Redesigning a minibinder for a tetratricopeptide repeat protein

The target was a tetratricopeptide repeat protein from Nostocales, or possibly one domain of it. The binding site ran across several of its helices and nearby loops, with a mix of aromatic, aliphatic and polar side chains.

Target sequence: MDSDHQDPRSVQIPDINGYIQQAHNCFAQGDIEGAIAHFHTAITLHPHCAEIYTARAKFRQQNLGDHQGALEDYSQAIYINPQNAFFYYWRSQTYQELGNQQKAIEDYNAAMSLAPEGTIYHFFDKK

Starting binder, 65 residues: MSKEYRKYLLYDKMDSAKPIIALTEFQGNNPKNSEEKQAEYKEKAAEAKEYLAELEEQLAAVKAE

A model of the two together, with the target as the first chain:
Amino acid sequence: MDSDHQDPRSVQIPDINGYIQQAHNCFAQGDIEGAIAHFHTAITLHPHCAEIYTARAKFRQQNLGDHQGALEDYSQAIYINPQNAFFYYWRSQTYQELGNQQKAIEDYNAAMSLAPEGTIYHFFDKK
Amino acid sequence: MSKEYRKYLLYDKMDSAKPIIALTEFQGNNPKNSEEKQAEYKEKAAEAKEYLAELEEQLAAVKAE
């Protein structure tokens, strides 16, 4: 198998983990604006990649205390892929931390109703 | 790899394990599932909890560096 340059199958979407790593490195140095800029660049290049939005949501909530921004990003991830039970589960936890019990319960129930057996088995095969 | 990014990777794995614990606990107590399926999900919930505990130990070790 030719795994190097000029193989069309080796052309890859830029690694979003690189942008996430850079954002966390900026945060560690106190550069909040730089951290956010790396997420912005990743989203500009991959506007339909739900995982970038969930990564920013976690960063906003955990590192910045920005729960409202996290809700917006989880909502965008859900818009992109409304069948992912994890996105509803994570948004339910953000609503719970904000004290919005009704929306937290709604999202928790959505996560439970969307969780097909395959999602559970995939996690255990991967870990 | 920086200490901050290594912590992020552990947090990301923990964030994936937590909804699995919730989902398997839900299914393990779901009367629509057979008793055999409920027992299987309870076992998976226990396995995911052990995995989360291992991640927490790894995170503590990284933080102690």
């Amino acid at each position: 198998m030719d795994s190097d340059h000029q193989d069309p199958r080796s052309v890859q979407i830029p690694d979003i983990n690189g942008y996430i790593q850079q954002a966390h490195n900026c945060f560690a140095q106190g550069d909040i604006e730089g951290a956010i800029a790396h997420f912005h660049t990743a989203i500009t290049l991959h506007p339909h990649c739900a995982e970038i939005y969930t990564a920013r949501a976690k960063f906003r909530q955990q590192n910045l205390g920005d729960h409202q921004g996290a809700l917006e990003d989880y909502s965008q991830a859900i818009y992109i892929n409304p069948q992912n039970a994890f996105f509803y589960y994570w948004r339910s936890q953000t609503y719970q931390e904000l004290g919005n019990q009704q929306k937290a319960i709604e999202d928790y129930n959505a996560a439970m109703s969307l969780a097909p057996e395959g999602t559970i088995y995939h996690f255990f095969d991967k870990k | 790899m920086s200490k901050e990014y290594r912590k992020y990777l552990l947090y990301d794995k923990m964030d994936s394990a937590k909804p699995i614990i919730a989902l398997t606990e839900f299914q393990g107590n779901n009367p629509k599932n057979s008793e055999e399926k409920q027992a299987e999900y309870k076992e998976k919930a226990a396995e995911a909890k052990e995995y989360l505990a291992e991640l927490e130990e790894q995170l503590a070790a990284v933080k102690a560096e």

Nothing here was measured; all structures and outcomes were predicted. In each trial, a script made changes to the parent sequence, meaning the best design up to that point.

Trial 1 made D15L/P19R in the binder's first helix. D15 had a salt bridge to target K58 and hydrogen bonds with Q62 and W90, while P19 rested against target F86 and Y89. According to the structural model, the pair greatly decreased binding. The variant could not be placed reliably on the target, so there were no new contacts to explain the loss.

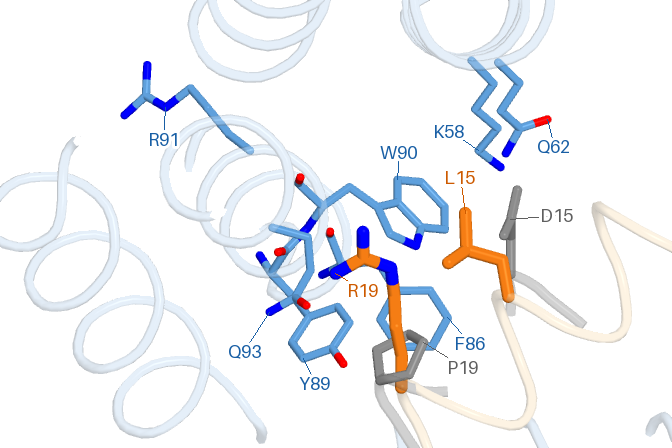
D15L/P19R overlaid on the parent's pose near target K58, F86, Y89 and W90, with old side chains gray, new ones orange and target residues blue. Each close-up shows one of several predicted models, with close polar atoms joined by dashes; the text goes by what most predictions agree on, which may be fewer bonds.

Trial 2 made K18W/F26D/Y51D. K18 had grazed target Y89, F26 had lain against target M112, and Y51, in the second helix, had met target F123 and K127. Predicted affinity fell far below that of the parent sequence. Again no dependable complex emerged. Putting acids where two rings had covered largely nonpolar surface was a plausible cause.

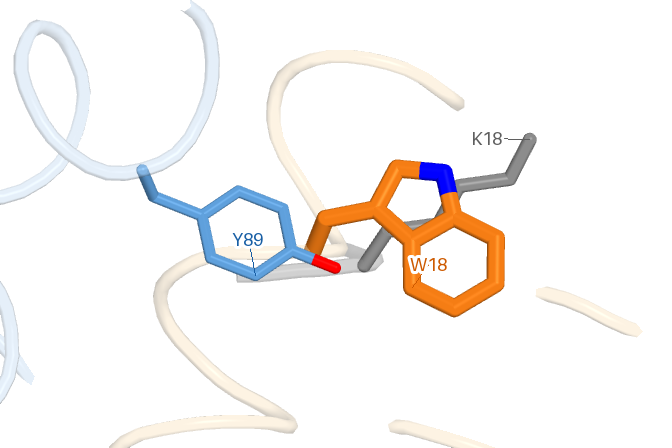
K18W overlaid on the parent's pose beside target Y89.

Trial 3 made K44F, at a second-helix lysine lying against target Y121 and F124. With K44F, the modelled binder appeared to bind about as tightly, and the change was not kept. The phenylalanine retained both neighbors and added target I120. The lysine's hydrocarbon stem may already have supplied most of the useful packing.

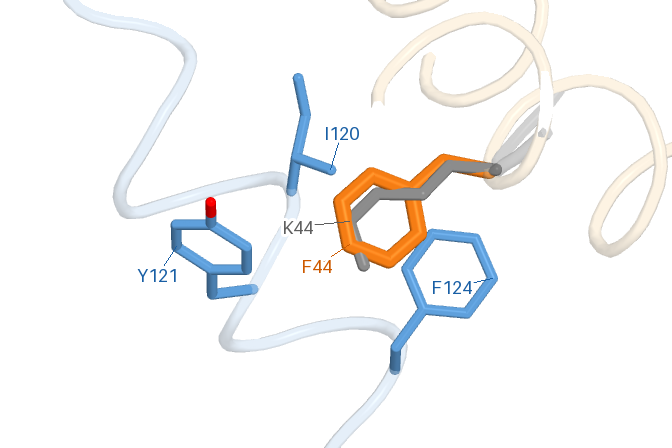
K44F beside target I120, Y121 and F124.

Trial 4 made S2F/Y8M/A22R. S2, in the opening loop, had hydrogen bonded to target N25. In the first helix, Y8 had touched target I20 and H24, and A22 target Y89. The model predicted a large decrease in binding. F2 found no steady partner, M8 held only target H24, and R22 stayed on target Y89. The lost hydrogen bond, the missing ring or the new charge could each have contributed.

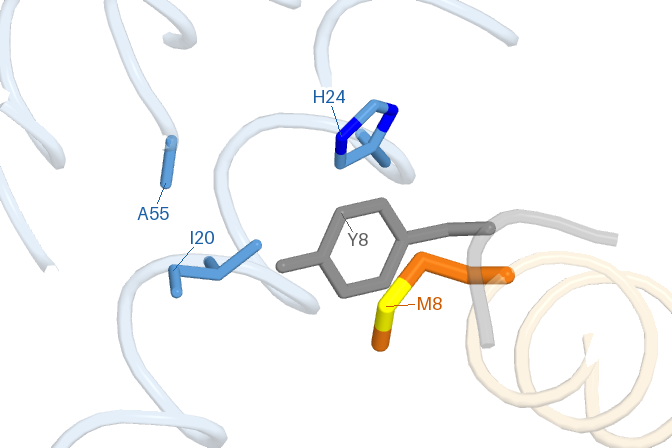
Y8M near target I20, H24 and A55.

Trial 5 made P19G/T24A/K44Y. P19 had contacted target F86 and Y89, T24 target I120, and K44 target Y121 and F124. Computed affinity roughly equaled that of the parent sequence, which stayed in place. G19 and A24 only brushed their old partners, while Y44 sat on target I120 and F124. The proline and threonine probably contributed little, unless the tyrosine offset their loss.

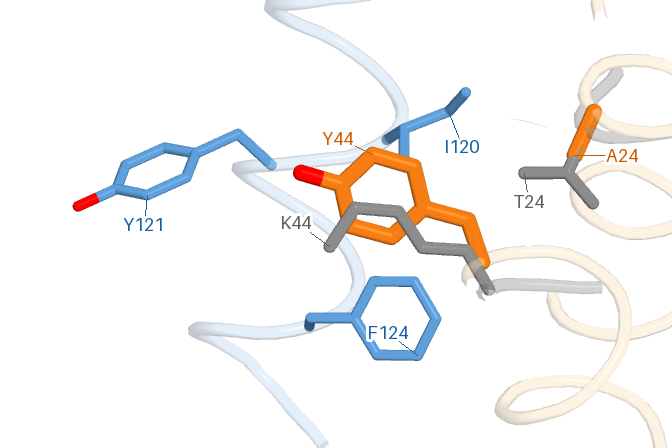
T24A and K44Y near target I120, Y121 and F124.

Trial 6 made Y11Q, at a first-helix tyrosine with no lasting target contact. With Y11Q, the binder was predicted to bind more tightly, and this became the parent sequence. The glutamine only just reached target Q62. A smaller polar side chain may have suited that polar spot, but so faint a contact did not explain the gain.

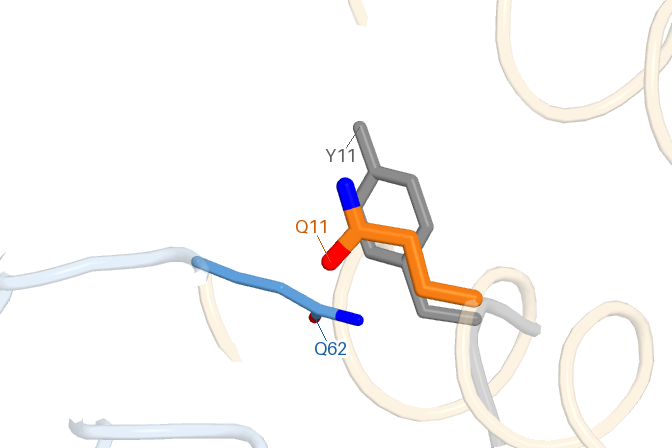
Y11Q beside target Q62.

Trial 7 made D15H/A17W/Y51H. D15 had engaged target K58, Q62 and W90, A17 target F123, and Y51 target F123 and K127. In the structural model, these changes decreased binding. H15 lost the bond to target Q62, W17 spread across target F123 and F124, and H51 had no steady contact. The added tryptophan surface apparently could not make up for what was lost.

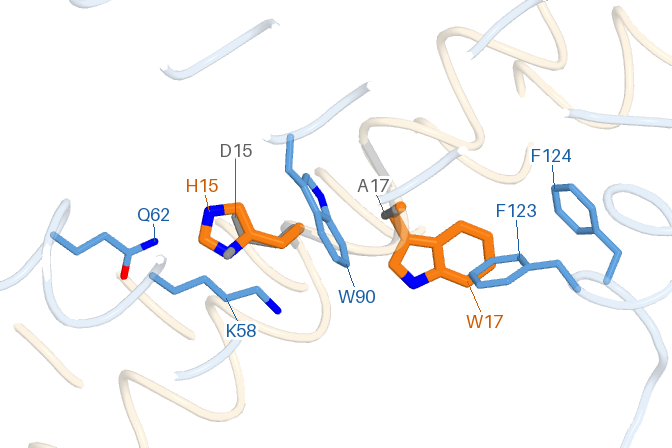
D15H and A17W among target K58, Q62, W90, F123 and F124.

Trial 8 made Y5Q/K37Y/Y51L. Y5, early in the first helix, had covered target I20 and Q21. In the second, K37 had hydrogen bonded to target Y121, and Y51 had touched target F123 and K127. Expected affinity trailed that of the parent sequence by a wide margin. L51 kept its partners, but Y37 had none, Q5 made only glancing contacts, and binder S2 lost its bond to target N25. The binder's amino-terminal end may have loosened.

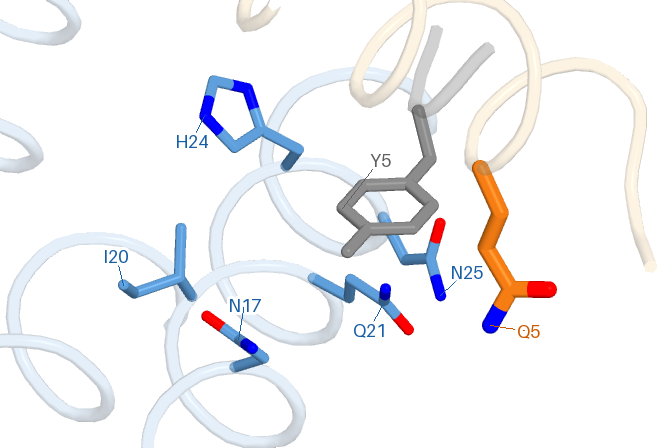
Y5Q near target I20, Q21 and N25.

Trial 9 made D15M/E47D. D15 had contacted target K58, Q62 and W90, while E47 had lain on target F124 and formed a salt bridge with K127. The modelled binder appeared to bind about as tightly, so the parent sequence stood. M15 kept its packing on target K58 and W90 and the backbone hydrogen bond, while D47 lost the salt bridge. This suggested that neither that bridge nor an acid at position 15 was essential.

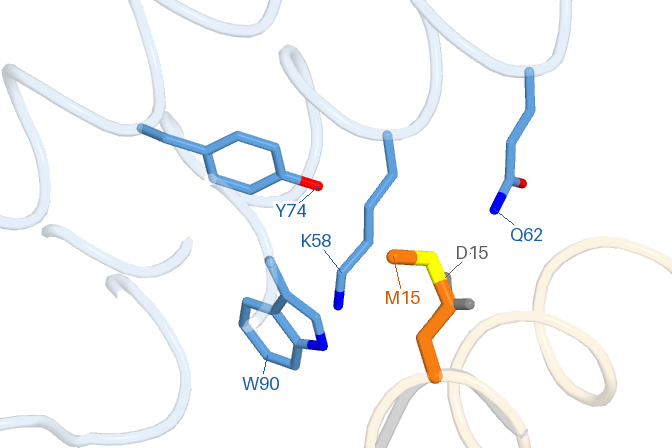
D15M near target K58, Q62 and W90.

Trial 10 made Y5E/P19M. Y5 had rested on target I20 and Q21, and P19 on target F86 and Y89. According to the model, binding decreased sharply. M19 added target A85, but E5 let go of target I20, and binder D15 lost its backbone bond with target W90. A likely culprit was glutamate, a poor substitute for a ring against an isoleucine, though neither change was tested alone.

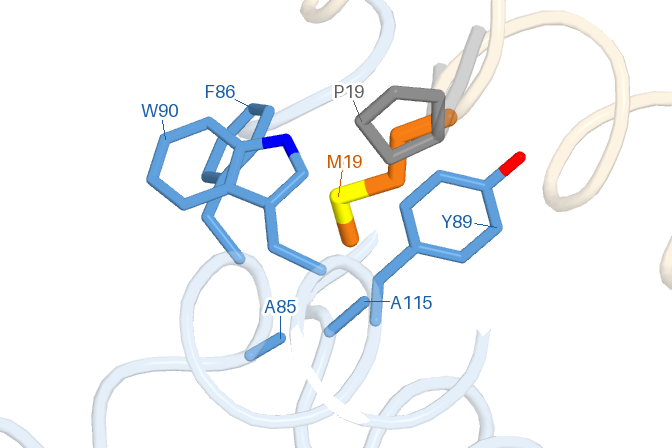
P19M near target A85, F86 and Y89.

Trial 11 made D15E/A22L/Y51H. D15 had met target K58, Q62 and W90, A22 target Y89, and Y51 target F123 and K127. Predicted affinity was far below that of the parent sequence. E15 retained only target W90, L22 added target Y108, and H51 skimmed target F123. Thinner packing at positions 15 and 51, or extra bulk at 22, could have been responsible.

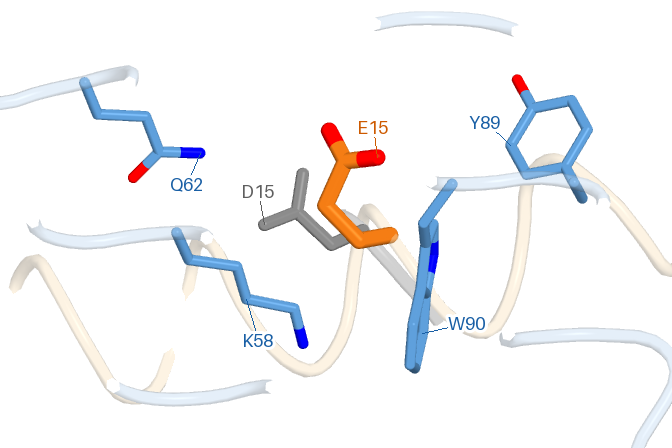
D15E near target K58, Q62 and W90.

Trial 12 made Y8D/S16Y/Y41Q. Y8 had touched target I20 and H24, S16 had grazed target F86, W90 and F123, and Y41 had lain on target I120 while hydrogen bonding to E117. With these changes, the binder was predicted to bind much less tightly. Y16 settled on target W90 and F123, but binder D8 and Y5 both lost target I20, and Q41 scarcely reached target I120. Uncovering these isoleucines probably cost hydrophobic packing.

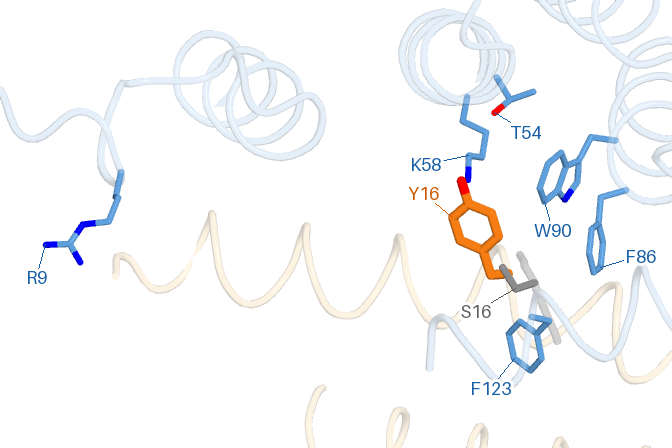
S16Y among target F86, W90 and F123.

Trial 13 made S16D/E47L. S16 had lightly touched target F86, W90 and F123, and E47 had contacted target F124 and paired with K127. The model left binding essentially unaffected, and neither change was kept. D16 leaned on target F86, while L47 only brushed target F124. Once more the salt bridge seemed dispensable.

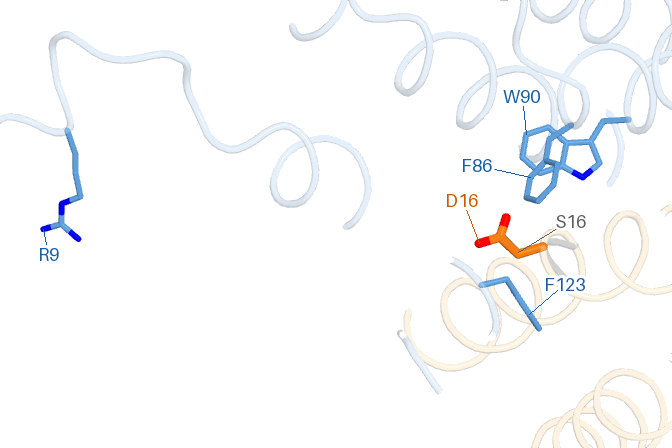
S16D near target R9, F86, W90 and F123.

Trial 14 made A17L/K18L in the first helix, where A17 had touched target F123 and K18 target Y89. Computed affinity trailed that of the parent sequence. L17 stayed on target F123, but binder Y51 lost that ring, and L18 hardly reached target Y89. The larger residue at 17 may have displaced a useful neighbor.

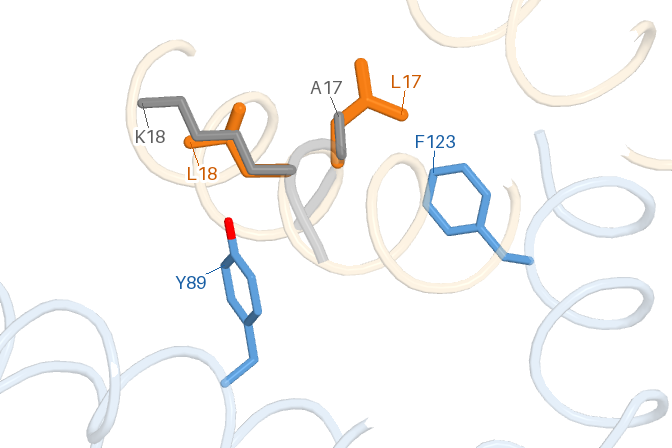
A17L/K18L beside target Y89 and F123.

Trial 15 made A48I, at a second-helix alanine facing target F124. With A48I, the modelled binder appeared to bind less tightly. The isoleucine touched both target F123 and F124, but binder I20 lost target F124 and binder E47 lost its bridge to target K127. The branched side chain probably crowded a spot where alanine had let its neighbors approach.

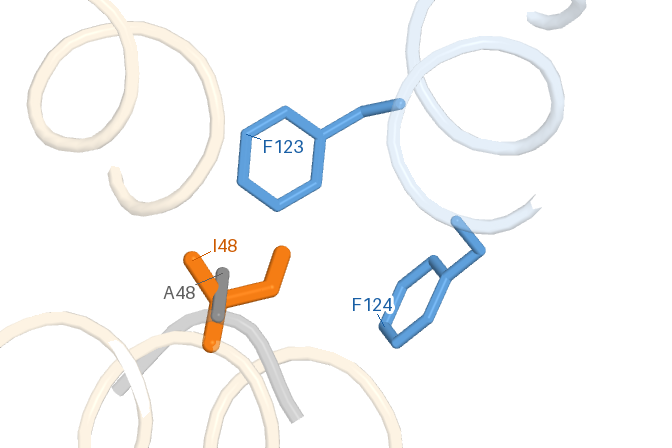
A48I beside target F123 and F124.

Trial 16 made Y5T/A22M. Y5 had covered target I20 and Q21, and A22 had touched target Y89. The model predicted a steep drop in binding. T5 gained a hydrogen bond to target N25 but lost target I20. M22 reached target Y108 and M112, while binder L23 lost that methionine. The new contacts seemed a poor trade for the old packing.

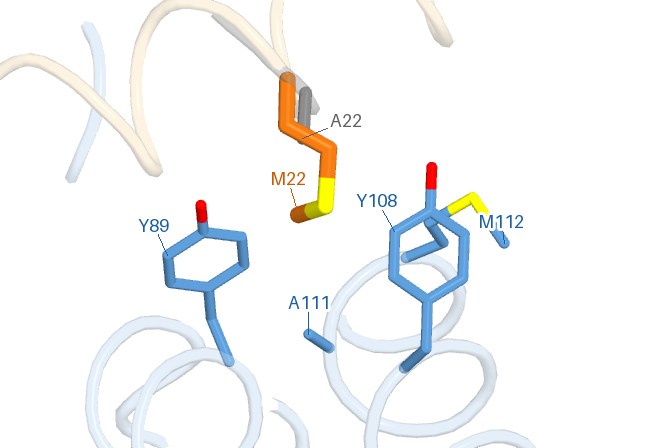
A22M near target Y89, Y108 and M112.

Trial 17 made E4F/P19F/Q27R along the first helix. E4 had lain against target F27 and A28, P19 against target F86 and Y89, and Q27 had no steady partner. Predicted affinity exceeded that of the parent sequence, and all three changes were carried forward. F4 offered a ring to the same nonpolar pair, and F19 extended its reach to target A85, A111 and M112. R27 formed a salt bridge with target E117 and a hydrogen bond to the backbone of target A115. Each looked like a better chemical match, but none could be credited alone.

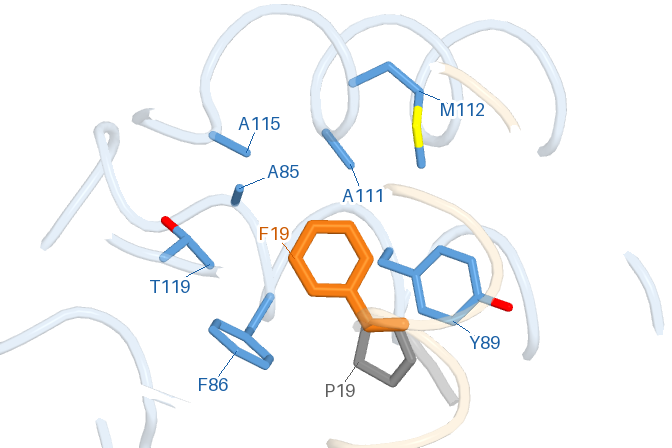
P19F among target A85, F86, Y89, A111 and M112.

Trial 18 made S16D/T24A. In the new parent sequence, S16 had hydrogen bonded to target D7 and touched R9, while T24 had rested on target I120. With both changes, the binder was predicted to bind more tightly, and they were kept. D16 lay against target F86, and A24 eased away from target I120. Binder I20 gained that isoleucine, and binder R27 added hydrogen bonds to the backbone of target P116 and E117. Each change had earlier appeared in a neutral combination, so the benefit may have depended on their pairing or on the newer parent.

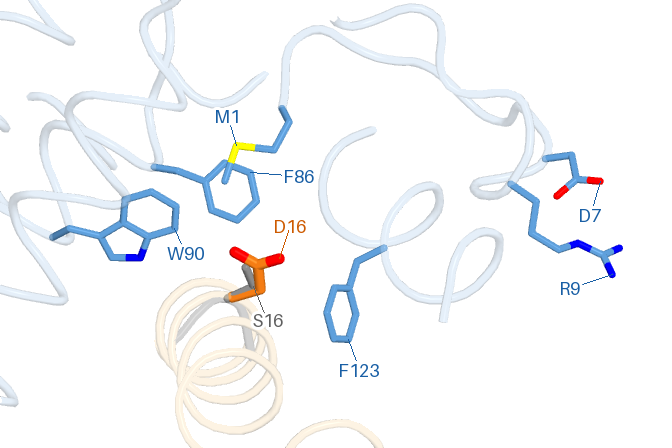
S16D near target D7, R9 and F86.

The best design carried E4F/Y11Q/S16D/P19F/T24A/Q27R. It was predicted to bind far better than the starting binder, with a confidently modelled interface.

Final sequence: MSKFYRKYLLQDKMDDAKFIIALAEFRGNNPKNSEEKQAEYKEKAAEAKEYLAELEEQLAAVKAE

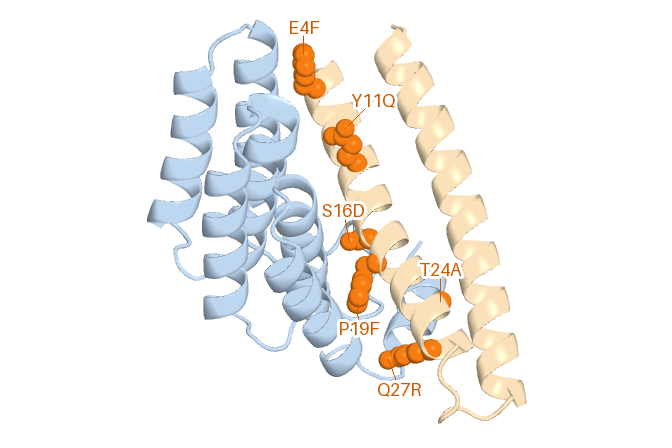
The final complex, with the target pale blue, the binder pale orange and side chains that differ from the start as orange spheres.

For this target, the predictions favored a binder with a long hydrophobic face. At one end, rings at binder positions 4, 5 and 8 covered the target helix bearing I20, H24 and F27. In the middle, binder F19, I20, L23 and F26 covered the surface around target F86, Y89, M112 and I120. From the second helix, Y41 and Y51 met target I120 and F123. Around this face, the favored design had glutamine at 11, aspartate at 16 together with alanine at 24, and an arginine at 27 reaching the target's E117 loop. Binder positions 44 and 47 were tolerant, and 15 accepted methionine as well as aspartate.

The predictions argued against replacing binder Y5, Y8 or Y51, and against enlarging binder A17, A22 or A48. Every trial that did so fared worse, although only A48I was tested alone. Overall, they favored keeping those tyrosines in place and those alanines small enough for their neighbors to reach the target.